# Redesigning a minibinder for FlhD

The target is the flagellar transcriptional regulator FlhD from Paraburkholderia.

Target sequence: MSNDEDLLDEISDWNRTYLRLAQRLILEDRRNGTSIFGFSDEMTTLIGELTPSQIDALATSVELVCQLHTGPASIFASILH

Starting binder: MKREDLERILRALKRLLRRFEEGGPGAVEEVRRVLEEAARETGSPEFYLAYRIFKKASGDRKLARRLLRSIIRYLSALIVLAD

In silico complex, binder last:
Amino acid sequence: MSNDEDLLDEISDWNRTYLRLAQRLILEDRRNGTSIFGFSDEMTTLIGELTPSQIDALATSVELVCQLHTGPASIFASILH
Amino acid sequence: MKREDLERILRALKRLLRRFEEGGPGAVEEVRRVLEEAARETGSPEFYLAYRIFKKASGDRKLARRLLRSIIRYLSALIVLAD
């Protein structure tokens, strides 16, 4: 049970690290969103526009960043409100 | 960290992902070993984090696969950034 809490915290740290790098590469060239990360156009736009506090919120609301590639961007946009 | 080192690690992890998805024995243990070595060689906090998460997730095959795919994409992004 405590291992589950540690794992969730560590996954959030990983999600944050992943999202920060993804945003950086998307802002350099939005084609990186699809070619490197496999994001839809909508998700690429969403990730590129995140503020630091929005990245933190998304990182703790998503168990694994790989779910970002299969979900519609509208689901993740509602989490940020 | 040098691009060549990142590319070597990336190739190893991609090979292991294919073996992992095919149900090959020992794939999980090999991934742990590669991540640990990568963390030690690079001194990178991010690879130590990836290693710890993967070690804890290794009993959940679906979680481990999703994590491994995310690590591979992260590493691919680092290689692009190193250019």
């Amino acid at each position: 049970m405590s291992n589950d809490e540690d794992l969730l915290d560590e996954i959030s740290d990983w999600n944050r690290t992943y999202l920060r790098l993804a945003q950086r590469l998307i802002l350099e060239d939005r084609r990186n969103g699809t070619s490197i990360f496999g994001f839809s156009d909508e998700m690429t736009t969403l990730i590129g526009e995140l503020t630091p506090s929005q990245i933190d919120a998304l990182a703790t609301s998503v168990e694994l960043v790989c779910q970002l590639h299969t979900g519609p961007a509208s689901i993740f946009a509602s989490i940020l409100h | 960290m040098k691009r060549e080192d990142l590319e070597r690690i990336l190739r190893a992890l991609k090979r292991l992902l294919r073996r992992f998805e095919e149900g090959g024995p020992g794939a999980v243990e090999e991934v742990r070993r590669v991540l640990e070595e990568a963390a030690r060689e690079t001194g990178s906090p991010e690879f130590y984090l990836a290693y710890r998460i993967f070690k804890k997730a290794s009993g959940d095959r679906k979680l481990a696969r999703r994590l491994l795919r995310s690590i591979i994409r992260y590493l691919s992004a680092l290689i692009v950034l190193a250019d």

All structures and binding effects described here come from computational prediction, not laboratory measurement.

## Round 1: Ala50→Ser/Ala77→Lys

The binder's Ala50, in helix 3, touches target Trp14, while Ala77, in helix 4, meets target Leu21 and Phe37. With both replaced, binding is expected to fall far below that of the starting design, which remains the running best.

No reliable bound arrangement emerges. Burying polar or charged groups against these hydrophobic residues is probably costly.

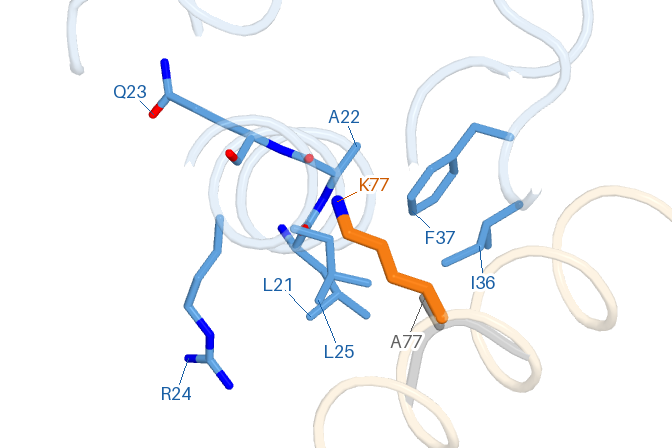
Ala77→Lys overlaid on the earlier pose near target Leu21, Leu25 and Phe37, with the old side chain gray, the new one orange and target residues blue. Each close-up shows one of several predicted models, with close polar atoms joined by dashes; some don't hold up in repeat predictions, and the text doesn't count them.

## Round 2: Leu49→Met

Leu49, in helix 3, lies against target Glu10, Asp13 and Trp14. The variant's predicted grip is far looser than before.

The model cannot place the binder with confidence, so no contacts explain why such a mild replacement costs so much.

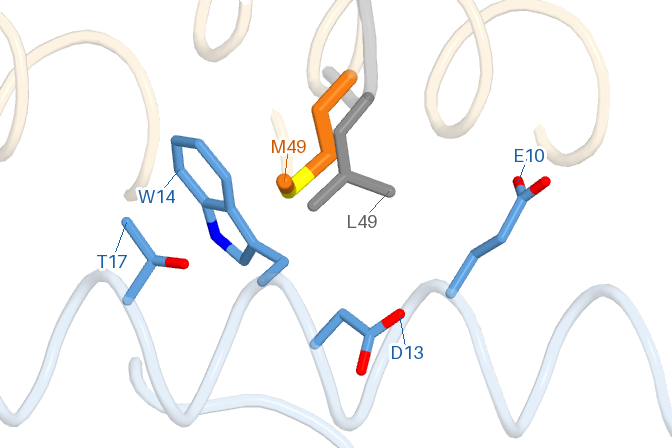
Leu49→Met beside target Glu10, Asp13, Trp14 and Thr17.

## Round 3: Glu46→Asp

Glu46, also in helix 3, touches target Thr17. The computed effect on binding is positive, and Asp46 joins the running best.

The shorter side chain keeps its charge and still meets Thr17, while some contacts elsewhere disappear. The contacts do not explain the gain.

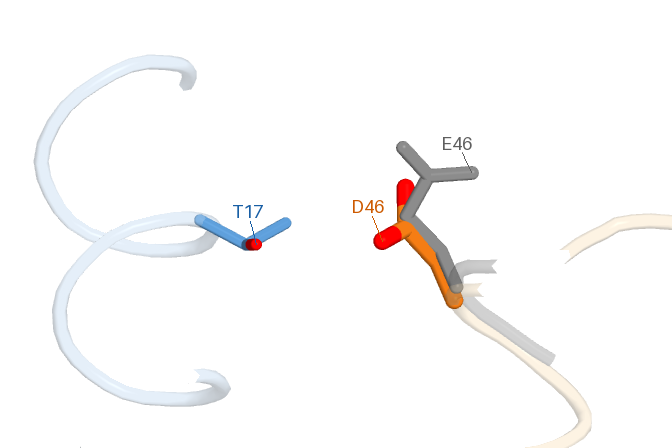
Glu46→Asp beside target Thr17.

## Round 4: Ala50→Arg/Lys56→Arg/Val80→Ile

Ala50 faces target Trp14, Lys56 touches target Leu7 and forms a salt bridge with Glu10, and Val80 meets target Leu25 and Ile36. The variant's modelled hold is much weaker.

Its placement is uncertain. Arginine may be too large for position 50, though any of the replacements could be responsible.

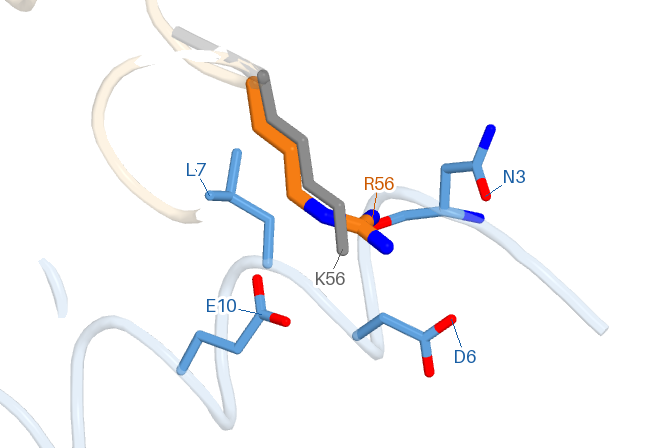
Lys56→Arg overlaid on the earlier pose near target Asp6, Leu7 and Glu10.

## Round 5: Leu49→Lys

Lysine replaces the leucine lying against target Glu10, Asp13 and Trp14. According to the model, binding is about the same, and the running best keeps Leu49.

Lys49 retains the Trp14 contact, forms a salt bridge with target Asp13 and hydrogen-bonds to Thr17. These polar gains may only repay the cost of drawing a charge out of water.

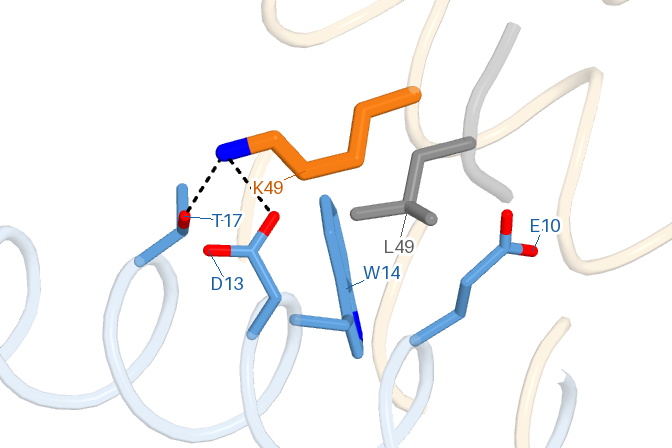
Leu49→Lys beside target Glu10, Asp13, Trp14 and Thr17.

## Round 6: Arg52→Gln/Lys56→Gln/Leu63→Met

The binder's Arg52 and Lys56 both form salt bridges with target Glu10, while its Leu63 has no consistent partner. Predicted binding deteriorates sharply.

The model finds no convincing complex. Removing both positive charges beside Glu10 is a plausible cause, although Met63 is not tested separately.

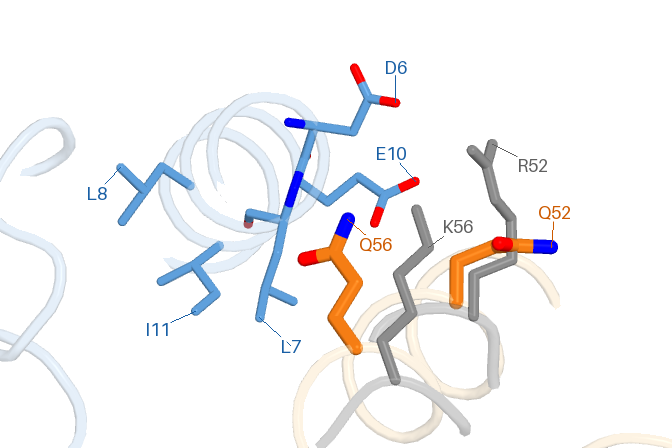
Arg52→Gln/Lys56→Gln overlaid on the earlier pose near target Leu7, Glu10 and Ile11.

## Round 7: Ser70→Met/Ala77→Trp

In helix 4, Ser70 hydrogen-bonds to target Trp14 and touches Tyr18, while Ala77 nestles among target Leu21, Leu25 and Phe37. Binding is expected to drop far below the running best.

The bound position is unresolved. Both larger side chains probably crowd the interface, and methionine lacks serine's hydrogen-bonding hydroxyl.

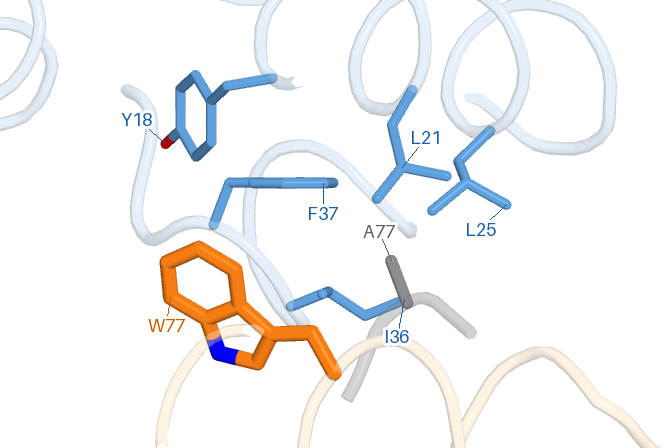
Ala77→Trp among target Tyr18, Leu21, Leu25 and Phe37.

## Round 8: Tyr74→Ile

Tyr74, in helix 4, spans target Trp14, Thr17 and Leu21. The variant's computed grip is much looser.

No dependable complex is predicted. A short, branched side chain probably cannot cover the surface that the aromatic ring does.

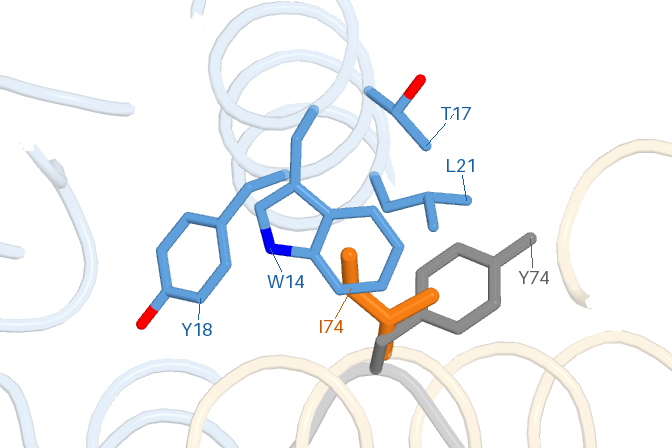
Tyr74→Ile beside target Trp14, Thr17, Tyr18 and Leu21.

## Round 9: Arg52→His/Arg73→Glu/Ala77→Ile

Arg52 pairs with target Glu10, and Ala77 meets target Leu21, Leu25 and Phe37. Arg73 touches target Tyr18, Phe37 and His69 and hydrogen-bonds to the backbone of Ile36 and Phe37. The predicted effect is strongly negative.

The binder has no clear placement. Histidine is mostly uncharged, glutamate cannot donate those hydrogen bonds, and isoleucine adds bulk, so each could contribute.

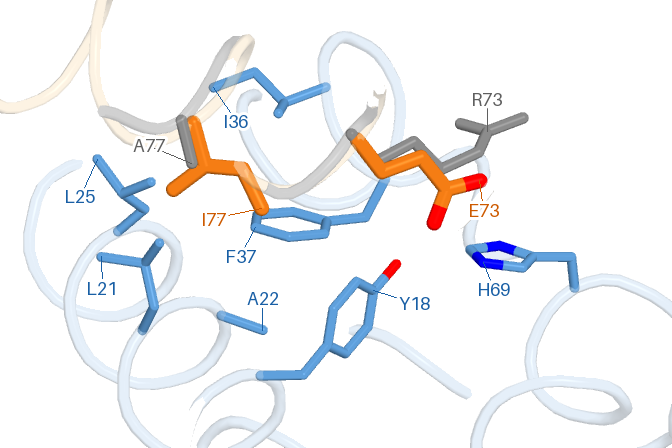
Arg73→Glu/Ala77→Ile overlaid on the earlier pose near target Tyr18, Leu21 and Phe37.

## Round 10: Arg52→Glu/Ser70→Asp/Leu81→Pro

Arg52 bridges to target Glu10, Ser70 hydrogen-bonds to target Trp14, and Leu81 rests against target Arg24 and Leu25. The modelled hold is far weaker.

No trustworthy arrangement results. Likely liabilities include repulsion from Glu10, a buried charge at position 70 and a proline disturbing the end of helix 4.

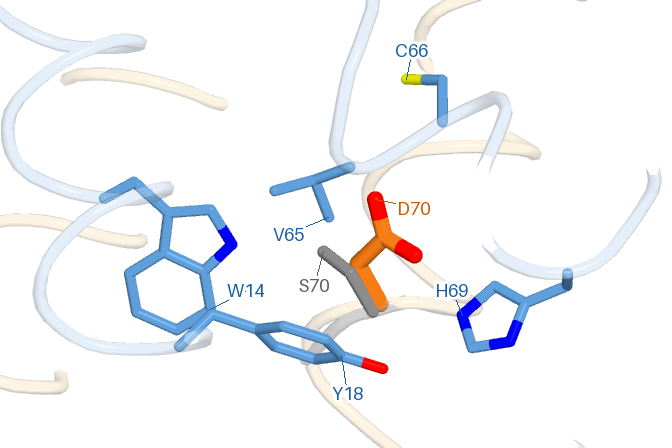
Ser70→Asp overlaid on the earlier pose near target Trp14, Tyr18 and Cys66.

## Round 11: Tyr74→Trp/Leu78→Phe

Tyr74 covers target Trp14, Thr17 and Leu21, and binder Leu78 also meets Leu21. According to the model, the pair greatly decreases binding.

Trp74 reaches target Trp14, Tyr18 and Leu21 but loses Thr17, while Phe78 only grazes Leu21. Contacts elsewhere vanish too, suggesting that the larger rings disturb the fit.

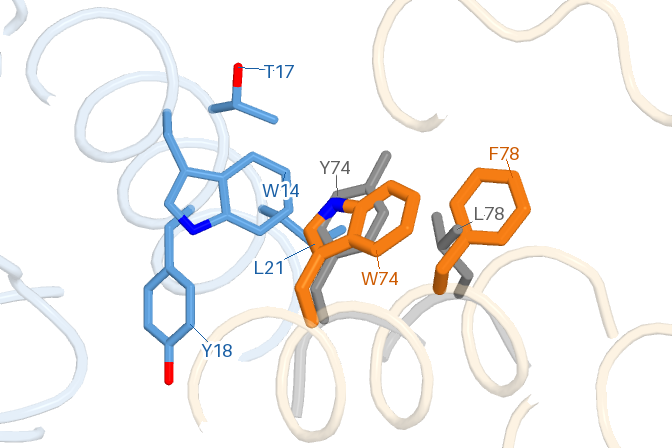
Tyr74→Trp/Leu78→Phe beside target Trp14, Thr17, Tyr18 and Leu21.

## Round 12: Arg52→Phe

Arg52, a salt-bridge partner of target Glu10, now changes alone. Computed binding deteriorates severely.

The model cannot settle on a complex. Phenylalanine offers the glutamate no charge, which suggests that this bridge matters.

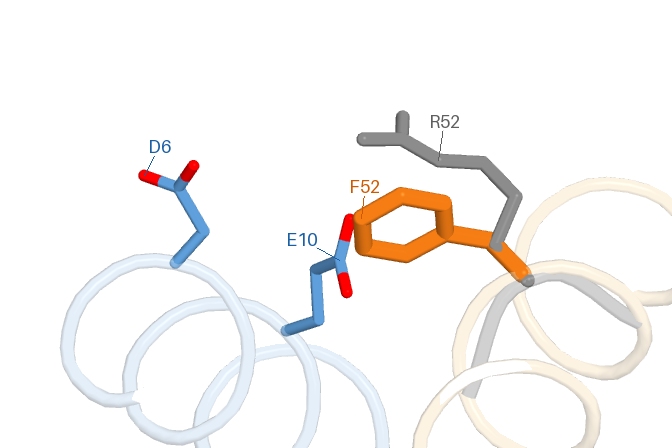
Arg52→Phe overlaid on the earlier pose near target Asp6 and Glu10.

## Round 13: Leu63→Val/Ile71→Ala

In helix 4, Leu63 has no lasting target contact, while Ile71 presses against target Trp14. Binding is expected to decrease greatly relative to the running best.

Val63 only brushes target Leu64, and Ala71 scarcely reaches Trp14. A gap beside the tryptophan is a plausible cause, though neither replacement is isolated.

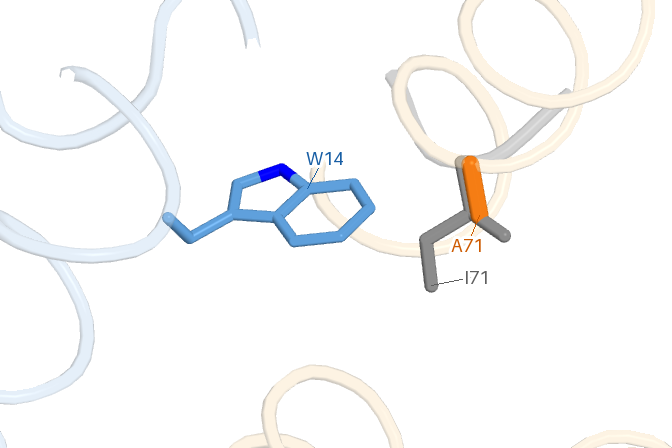
Ile71→Ala beside target Trp14.

## Round 14: Arg66→Leu/Arg73→Gln

Binder Arg66 touches target Cys66. Arg73 meets target Tyr18, Phe37 and His69 and bonds to the backbone of Ile36 and Phe37. The predicted grip is tighter, and both replacements carry forward.

Leu66 contacts target Leu64, Cys66 and Gln67, and binder Leu63 and Leu67 now reach Leu64 too. Gln73 hydrogen-bonds to target Tyr18 and the Phe37 backbone. The hydrophobic cluster, the new hydrogen bond or both may account for the gain.

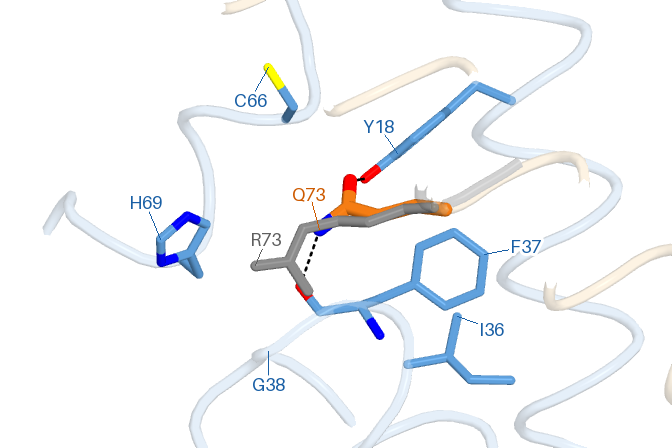
Arg73→Gln beside target Tyr18, Ile36, Phe37 and His69.

## Round 15: Thr42→Ser/Leu63→Arg/Tyr74→Phe

Thr42, in helix 2, has no regular target partner. Leu63 touches target Leu64, and Tyr74 covers target Trp14, Thr17 and Leu21. The modelled effect is positive, making this the running best.

Arg63 forms a salt bridge with target Glu63, Phe74 keeps the tyrosine's partners, and Ser42 gains none. The new charge pair may help, as may having no hydroxyl to bury, but their contributions cannot be separated.

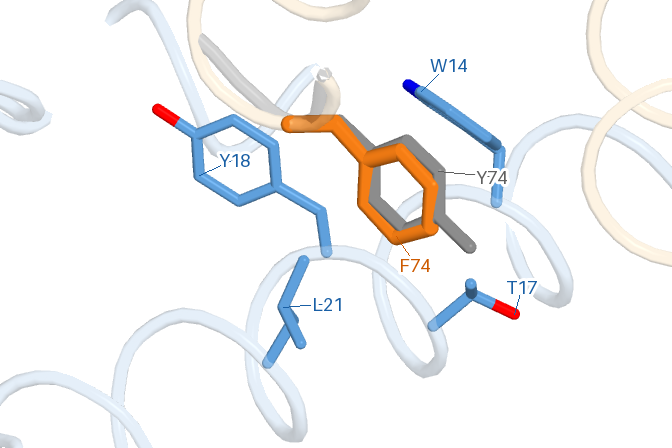
Tyr74→Phe beside target Trp14, Thr17, Tyr18 and Leu21.

## Round 16: Ile71→Thr/Phe74→Tyr/Leu81→Val

Ile71 meets target Trp14, Phe74 covers target Trp14, Thr17 and Leu21, and Leu81 reaches target Leu21, Arg24, Leu25 and Glu28. The variant's predicted hold is weaker.

Thr71 hardly contacts Trp14, Val81 loses Glu28, and Tyr74 keeps the ring's partners. As in round 13, thinner packing against Trp14 may contribute.

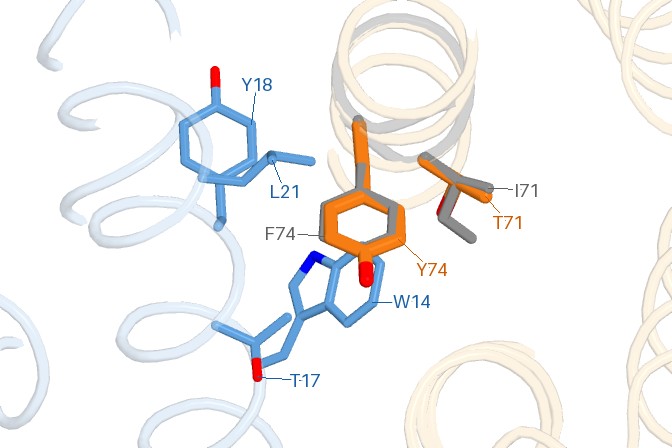
Ile71→Thr/Phe74→Tyr beside target Trp14, Thr17, Tyr18 and Leu21.

## Round 17: Lys56→Phe

Lys56 lies against target Leu7 and pairs with Glu10. According to the model, the replacement decreases binding, so lysine stays.

Phe56 keeps the Leu7 contact but loses the salt bridge, suggesting that hydrophobic contact cannot substitute for the charge.

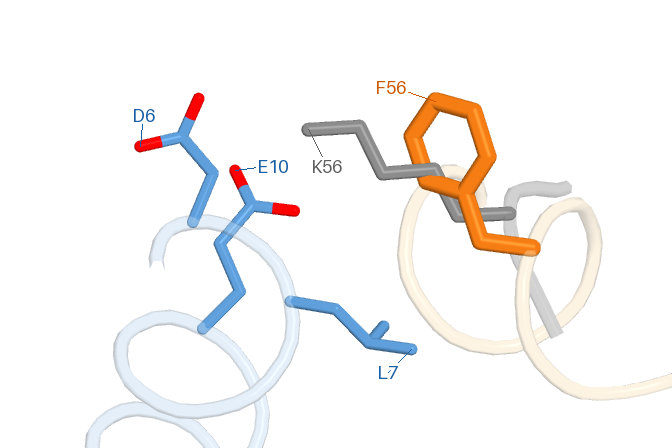
Lys56→Phe beside target Asp6, Leu7 and Glu10.

## The final design

The overall best comes from round 15 and carries Thr42→Ser/Glu46→Asp/Leu63→Arg/Arg66→Leu/Arg73→Gln/Tyr74→Phe. It is predicted to bind far better than the starting design, with a confidently modelled interface.

Final binder: MKREDLERILRALKRLLRRFEEGGPGAVEEVRRVLEEAARESGSPDFYLAYRIFKKASGDRKRARLLLRSIIQFLSALIVLAD

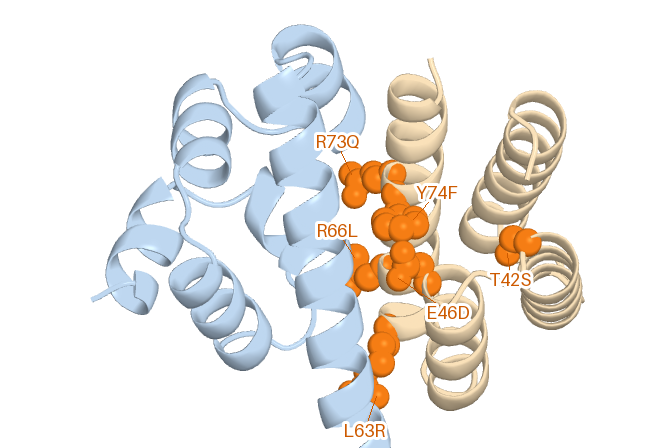
The final complex, with the target pale blue, the binder pale orange and side chains that differ from the start as orange spheres.

## What FlhD wants from a binder

The predictions favor a close hydrophobic fit around target Trp14, Leu21 and Phe37. On the binder, that means isoleucine at 71, a phenylalanine-sized ring at 74 and leucines at 78 and 81, with small residues at 50, 70 and 77.

Around this core, they favor positive charges at binder positions 52 and 56, facing target Glu10, and aspartate over glutamate at 46. Position 49 accepts leucine or lysine but not methionine. Binder Arg63 and Leu66 suit the target's loop residues Glu63 and Leu64, and Gln73 supplies hydrogen bonds to target Tyr18 and Phe37, though all three are supported only in combination with other replacements.

The predictions argue against removing either bridge to Glu10 or swapping the ring at 74 for isoleucine. Less directly, they also disfavor shrinking Ile71 and adding bulk or charge at the small positions.